The binder covers a stretch of strand on its target, an AQJ64_40280 family protein from Streptomyces, together with a neighbouring proline-rich loop. This surface mixes charged side chains, aromatic rings and exposed backbone.

Target sequence: MTVVLQWIDAGDELPETGSGVLGAVAGRYAKGPGSDFWVVLPMRFLERHVSETNGREFQDCFLDRGGVIRFPYDAPGPASPEGVTHWAYLPALPGTAFNHLVGHTVAPSLQAAFGLL

Starting nanobody: QVQLVESGGGSVQAGGSLRLSCAASGQKFKLLGIGWFRQAPGKEREGVAALSSSSGRTYYADSVKGRFTVSLDNAKNTVYLQMNSLKPEDTALYYCAAERVFDPNTIDPYDYGYWGQGTQVTVSA

Here is the predicted structure of the unmutated complex.
């Protein structure tokens, strides 16, 4: 089964706050030609985020698993030099409508996905 | 492209008042931290006042506390700086700046990526 992702321009539309998404992140490893990257990362979008350590407030940001804060691409200023160009909804688990399962439904859902039920 | 345009500068005698305006346009995202900075001839640019459009929190430099008030009109995308009890040492070029970050503990020009052109305030003795 092939899953087709639909990339949404982060400049046109943002996810609902709290959403887990895939983010397409552009940036540079170092100054100079040839250091550019454009990668896909799992991220969480927050309309408002407040840092617990220093109380700094962030608007419309994406957080990666390491807690690095990124803005939609083309944001000038102190935001990370890497920008989120596009985002996509997380695909559902095979044979399910959900991208996340925990607890007693996991085993039967896995069995169904492998054709054992 | 985000653009910030200051207005309301001018000349006034000590003890007078002025109200500066900063109109924002062209943004595709909500600006969170909005601040006023000033630079006098021969001096470094310094933070004056800042406001969070999300929390409503404000921060003022000690030199202006009780005399200056920052406020926001969301309907007009305009930030104001009400300057009362003006002193000759308030003479400077005043800049509006904005960013998608707000720091409640300081006003640092390096935290701001969008800047206006500045409006001159002159306070005569």
């Amino acid at each position: 089964m092939t899953v087709v992702l639909q990339w949404i321009d982060a400049g046109d539309e943002l996810p609902e706050t709290g959403s887990g998404v895939l983010g397409a992140v552009a940036g540079r490893y170092a100054k100079g030609p040839g250091s550019d990257f454009w990668v896909v990362l799992p991220m969480r979008f927050l309309e408002r985020h407040v840092s617990e350590t220093n109380g700094r407030e962030f608007q419309d940001c994406f957080l990666d698993r390491g807690g690095v804060i990124r803005f939609p691409y083309d944001a000038p200023g102190p935001a990370s030099p890497e920008g989120v160009t596009h985002w996509a909804y997380l695909p559902a688990l095979p044979g399910t409508a959900f991208n996340h399962l925990v607890g007693h439904t996991v085993a039967p859902s896995l069995q169904a996905a492998f054709g054992l039920l | 492209q985000v653009q910030l345009v200051e207005s309301g500068g001018g000349s006034v005698q000590a003890g007078g008042s002025l109200r500066l305006s900063c109109a924002a346009s062209g943004q595709k995202f909500k600006l969170l931290g909005i601040g006023w900075f000033r630079q006098a001839p021969g001096k470094e640019r310094e933070g004056v006042a800042a406001l969070s459009s999300s929390s409503g929190r404000t921060y003022y430099a000690d030199s202006v506390k009780g005399r200056f008030t920052v406020s926001l009109d969301n309907a007009k995308n305009t930030v104001y700086l009400q300057m009362n009890s003006l002193k000759p040492e308030d003479t400077a070029l005043y800049y509006c700046a904005a960013e998608r970050v707000f720091d409640p503990n300081t006003i640092d020009p390096y935290d701001y990526g969008y800047w206006g052109q500045g409006t001159q305030v002159t306070v005569s003795a």

No binding measurements are involved here; every structure and outcome is a prediction. Residues are numbered sequentially along each chain, not by an antibody scheme. Each candidate is made from the template, the best design so far, and compared with it.

## R100I, V101E, G113L

Is the nanobody a worse binder after R100I, V101E and G113L in CDR3? Yes, it is predicted to bind far worse. The template's Arg100 pairs its backbone with target Gln59, while its Val101 rests against target Phe58 and Phe71. The candidate finds no reliable placement. A charge beside those rings may be costly, though the mutations cannot be judged separately.

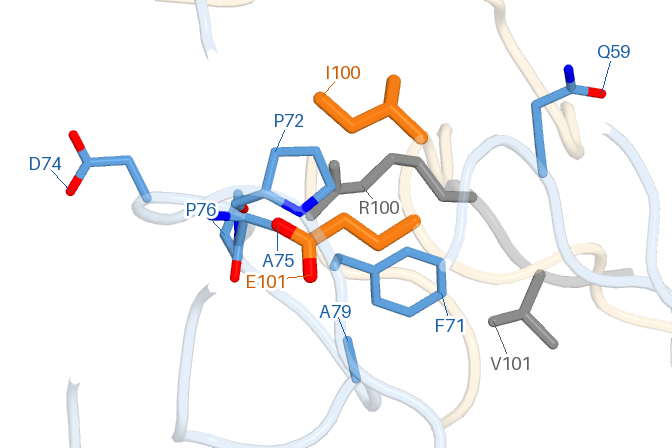
R100I and V101E are overlaid on the template's pose near target Gln59 and Phe71, with old side chains gray, new ones orange and target residues blue. These views use one predicted model apiece and draw its polar contacts as dashes; only those that persist from model to model count as bonds in the text.

## L32N

After L32N in CDR1, does the binder hold the target more or less avidly? Apparently neither; predicted binding looks unchanged, and the template stays. Binder Leu32 lies against target Glu57, Phe58 and Gln59. Asparagine gives up the ring contact but hydrogen-bonds to that glutamate's backbone. Other hydrogen bonds come and go, so gains may offset losses.

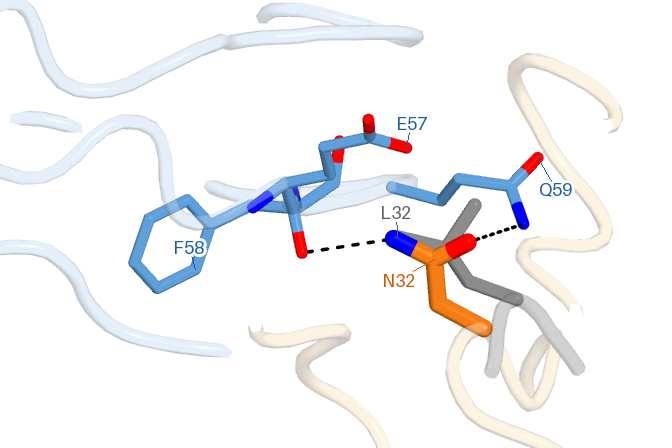
L32N is shown beside target Glu57, Phe58 and Gln59.

## Y110D

Would Y110D in CDR3 make a stronger or weaker candidate? Stronger, by prediction, and it becomes the template. Binder Tyr110 only grazes target Pro78, and aspartate makes no lasting contact, so the contacts do not explain the gain.

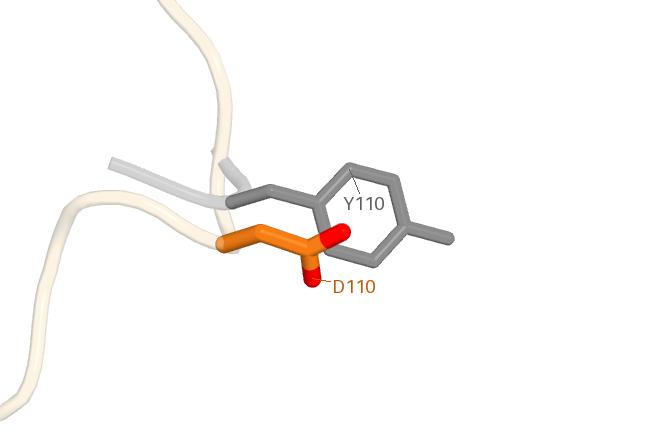
Y110D is shown with no target residue near enough to draw.

## L32K, R57K, R100L

Could L32K, R57K and R100L, one in each CDR, cost the binder some grip? Yes, the predicted grip loosens greatly, leaving no dependable binding arrangement. Binder Arg57 hardly reaches the target, whereas its Leu32 and Arg100 touch target Phe58 and Phe71, respectively. Lysine may suit the partly nonpolar site at position 32 poorly, but it is not tested alone.

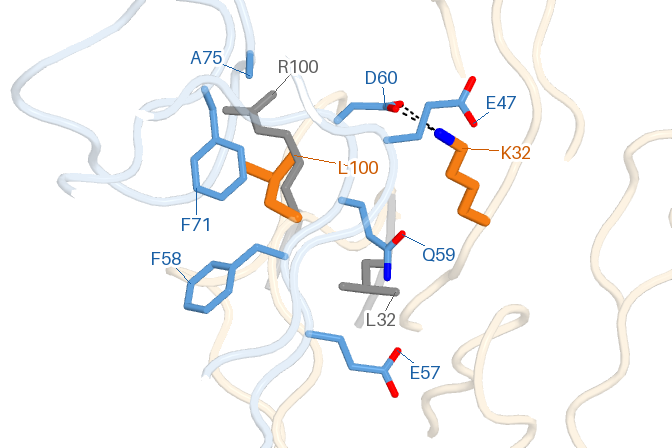
R100L and L32K appear with target Glu57, Phe58, Gln59 and Phe71.

## F29Y, L32I, R100L

Consider F29Y, L32I and R100L. Do they raise, lower or preserve binding? They raise predicted binding, and all three enter the template. Binder Phe29 only brushes target Asp74, but tyrosine, with its added hydroxyl, hydrogen-bonds to it and settles against target Pro72 and Ala75. Binder Lys28 gains bonds to target Asp74 and Gly11. The binder's Ile32 keeps leucine's contacts, while its Leu100 retains target Phe71 but loses the backbone bond to Gln59. Credit belongs to the set.

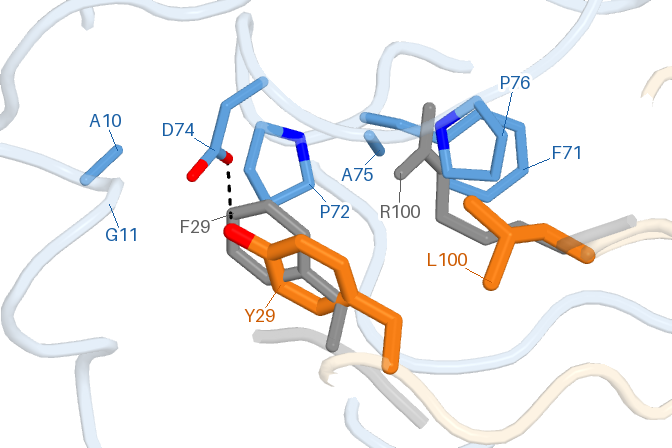
F29Y and R100L appear with target Gly11, Phe71, Pro72, Asp74 and Ala75.

## Y29F

Does Y29F weaken or strengthen binding? It sharply weakens modelled binding. Removing just the hydroxyl costs this CDR1 residue its hydrogen bond to target Asp74 and all steady contact with that loop. In this template, the hydroxyl seems to anchor the ring.

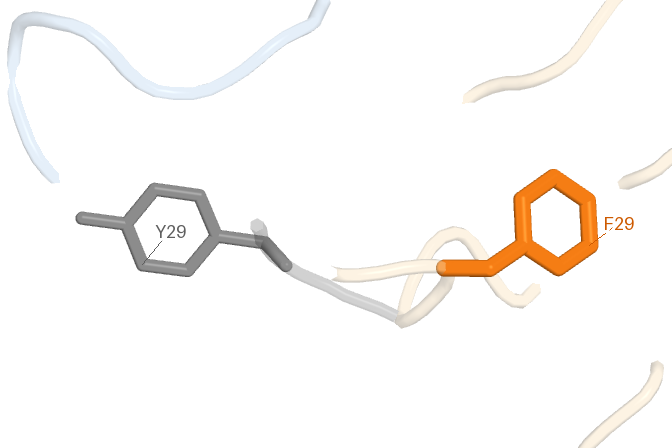
Y29F is shown with the old binder overlaid on the new pose and no target residue within drawing range.

## E99M, F102K

Is the candidate with E99M and F102K in CDR3 a worse binder than the template? Yes, far worse in the prediction. Binder Glu99 merely skims the proline-rich loop, but binder Phe102 lies on target Glu57 and pairs with its backbone. No convincing complex emerges afterward. Losing the ring may unsettle that pairing, although the shift toward positive charge could also matter.

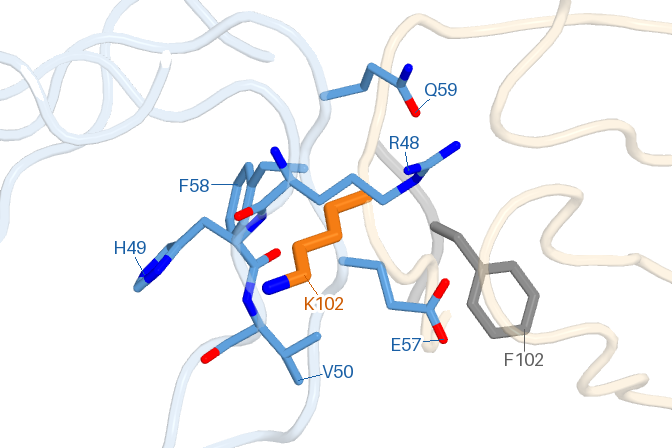
F102K is overlaid on the template's pose near target Arg48, Val50 and Glu57.

## L31M, F102Y, D110P

After L31M, F102Y and D110P, does the nanobody bind more or less avidly? Much less avidly, the prediction suggests, and its placement becomes uncertain. Binder Leu31 and Asp110 scarcely reach target Pro76 and Pro78. A hydroxyl at binder position 102 might crowd the target strand, or proline might distort CDR3; neither explanation is isolated.

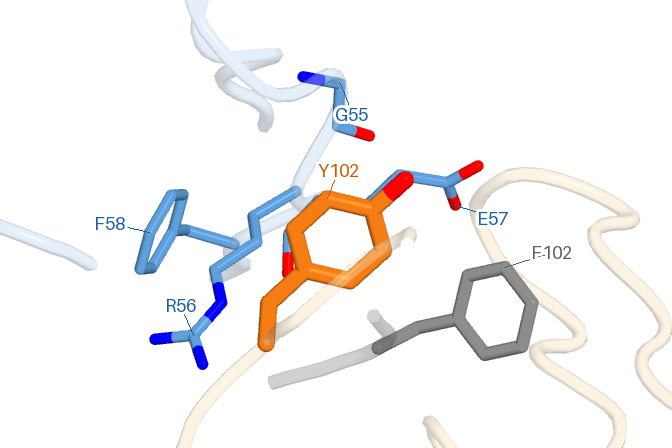
F102Y is overlaid on the template's pose beside target Gly55, Arg56, Glu57 and Phe58.

## K30H, R57K

Would K30H with R57K make a stronger or weaker candidate? Weaker, as computed. In CDR1, histidine keeps lysine's contact with target Gln59 and removes a like charge near target Arg48. In CDR2, the template's Arg57 now forms a salt bridge with target Glu57 and a hydrogen bond to the target's Gly55 backbone. Lysine loses both, which may outweigh the backbone bond that binder Leu100 gains with target Gln59.

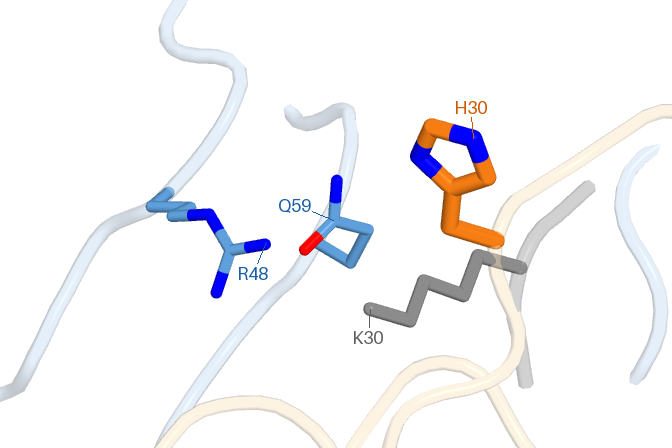
K30H is shown with target Arg48 and Gln59.

## G113M

Could G113M in CDR3 cost the binder some grip? No, the expected grip stays about as before, and the template keeps glycine. Methionine lies along target Pro76, Gly77 and Pro78, a stretch glycine hardly reaches, yet the added contact brings no evident benefit.

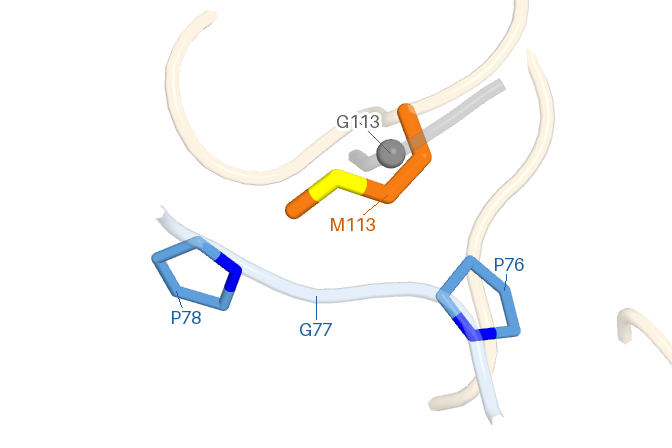
G113M is shown beside target Pro76, Gly77 and Pro78.

## K28L, D103I, G113N

Consider K28L, D103I and G113N. Do they raise, lower or preserve binding? They lower predicted binding steeply, with no trustworthy fit remaining. In the template, binder Lys28 forms a salt bridge with target Asp74, and binder Asp103 with target Arg56. Nonpolar replacements can make neither, which probably matters more than the change at peripheral position 113.

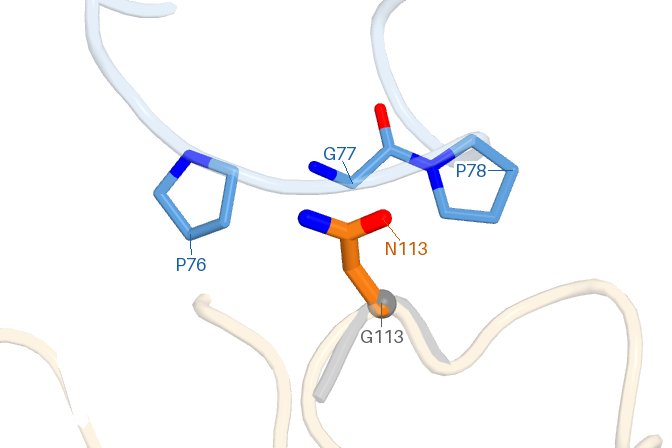
G113N is overlaid on the template's pose near target Pro76, Gly77 and Pro78.

## S55T, P104T, Y112R

Do S55T, P104T and Y112R weaken or strengthen binding? They greatly weaken it in the model, which cannot place the candidate reliably. Binder Ser55 hydrogen-bonds to target Glu57, binder Pro104 sits against target Gly55 and Arg56, and binder Tyr112 grazes target Pro78. Losing proline's rigidity could loosen CDR3, but any of the three may contribute.

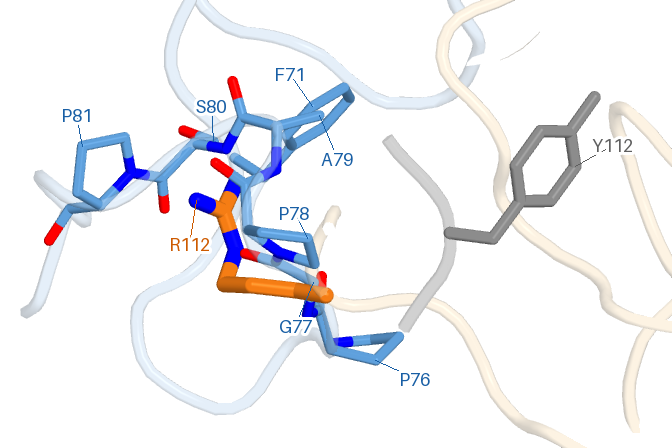
Y112R is overlaid on the template's pose near target Phe71, Pro78 and Ala79.

## L100R, V101I

Is the nanobody a worse binder after L100R and V101I? No, it is predicted to bind far better, and both mutations join the template. Leucine at binder position 100 contacts target Phe71. The restored arginine keeps that contact and hydrogen-bonds to the backbones of target Gln59 and Ala75. Binder Ile101 meets target Phe58 and Phe71 as valine does, perhaps filling the space more fully. Their separate shares are unknown.

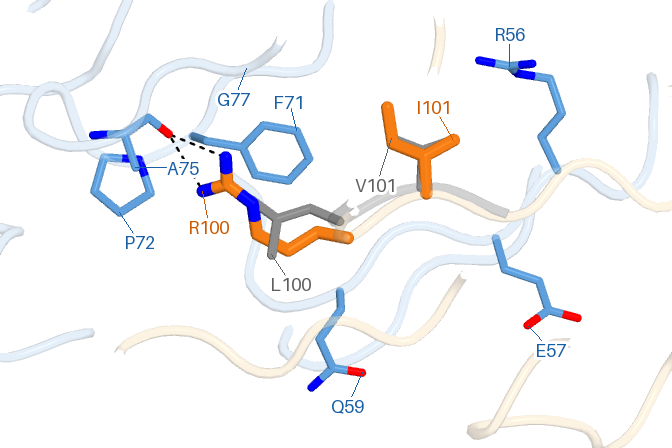
L100R and V101I appear with target Glu57, Gln59, Phe71 and Ala75.

## K28R

After K28R in CDR1, does the binder hold on more or less avidly? Far less avidly, by prediction. Arginine preserves the salt bridge to target Asp74 but loses lysine's packing and hydrogen bond with target Gly11. Binder Arg100 also lets go of target Ala75. Shape appears to matter here as well as charge.

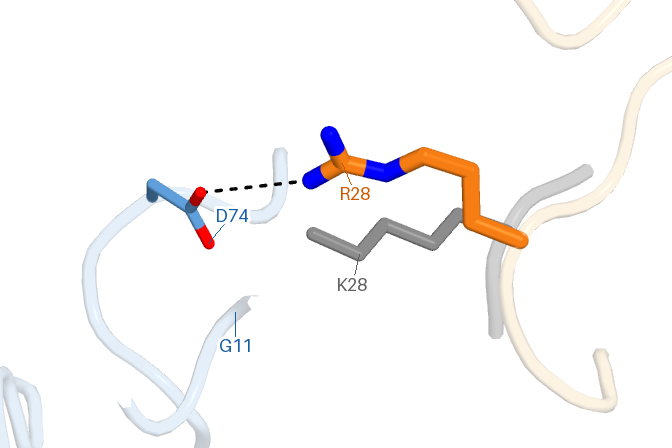
K28R is shown with target Gly11 and Asp74.

## D103L

Would D103L in CDR3 make a stronger or weaker candidate? Much weaker, as modelled, with no settled position on the target. Leucine resembles aspartate in shape but cannot form its salt bridge to target Arg56, suggesting that this site needs the negative charge.

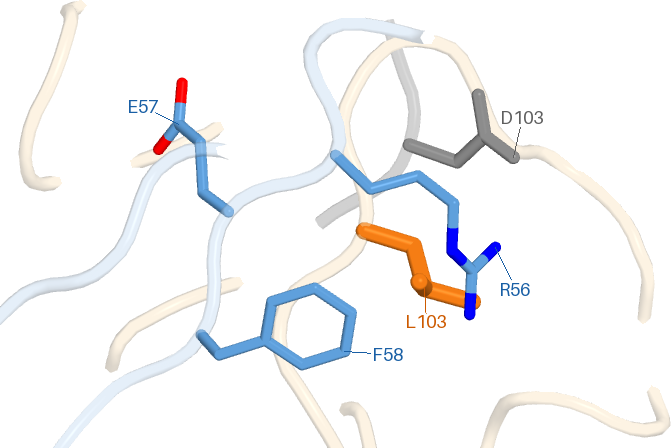
D103L is overlaid on the template's pose beside target Arg56, Glu57 and Phe58.

## K28R, Y29G, D110S

Could K28R, Y29G and D110S cost the binder some grip? Yes, the computed grip loosens greatly. None of the new residues holds a steady contact, so CDR1 loses its bonds to target Gly11 and Asp74. Binder Arg100 picks up a salt bridge to that aspartate, apparently too little to compensate.

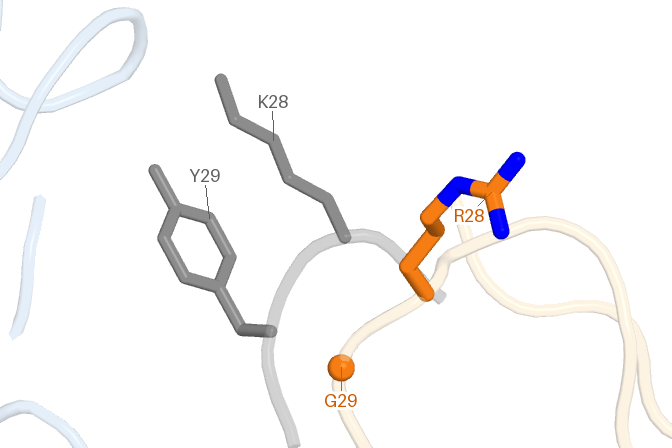
Y29G and K28R are shown with the old binder overlaid on the new pose and no target residue close enough to draw.

## What the target wants

The best design is the candidate made by L100R and V101I. It differs from the start by F29Y, L32I, V101I and Y110D, and is predicted to bind far better, with a confidently modelled interface.

Final sequence: QVQLVESGGGSVQAGGSLRLSCAASGQKYKLIGIGWFRQAPGKEREGVAALSSSSGRTYYADSVKGRFTVSLDNAKNTVYLQMNSLKPEDTALYYCAAERIFDPNTIDPDDYGYWGQGTQVTVSA

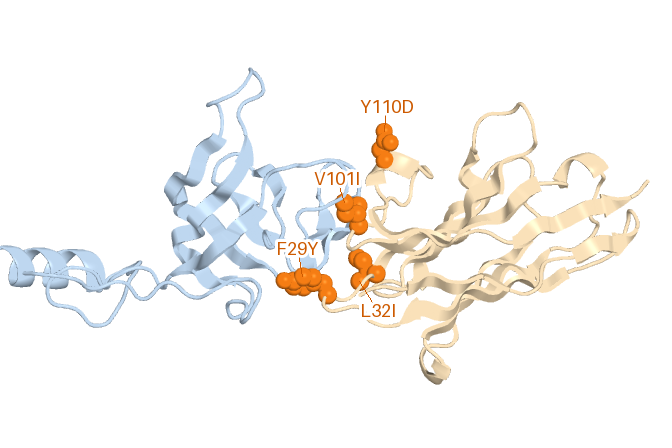
The whole final complex shows the target in pale blue, the binder in pale orange and side chains changed from the start as orange spheres.

In CDR1, the predictions favor Lys28 and Tyr29, which together hold target Asp74, with Ile32 against the target strand. In CDR2, they favor keeping the serines that hydrogen-bond to target Arg48 and Glu57, along with binder Arg57, which pairs with that glutamate.

In CDR3, they favor Arg100 and Phe102 pairing with the target's backbone, nonpolar Ile101 against target Phe58 and Phe71, and the binder's acidic Asp103 and Asp111 facing target Arg56. Aspartate is also preferred to tyrosine at binder position 110, for unclear reasons.

The predictions argue against removing the hydroxyl at binder position 29, swapping lysine for arginine at 28, or making 103 nonpolar. Replacing binder Phe102 looks risky too, though it is only changed alongside other residues, and extra bulk at 113 offers no expected gain.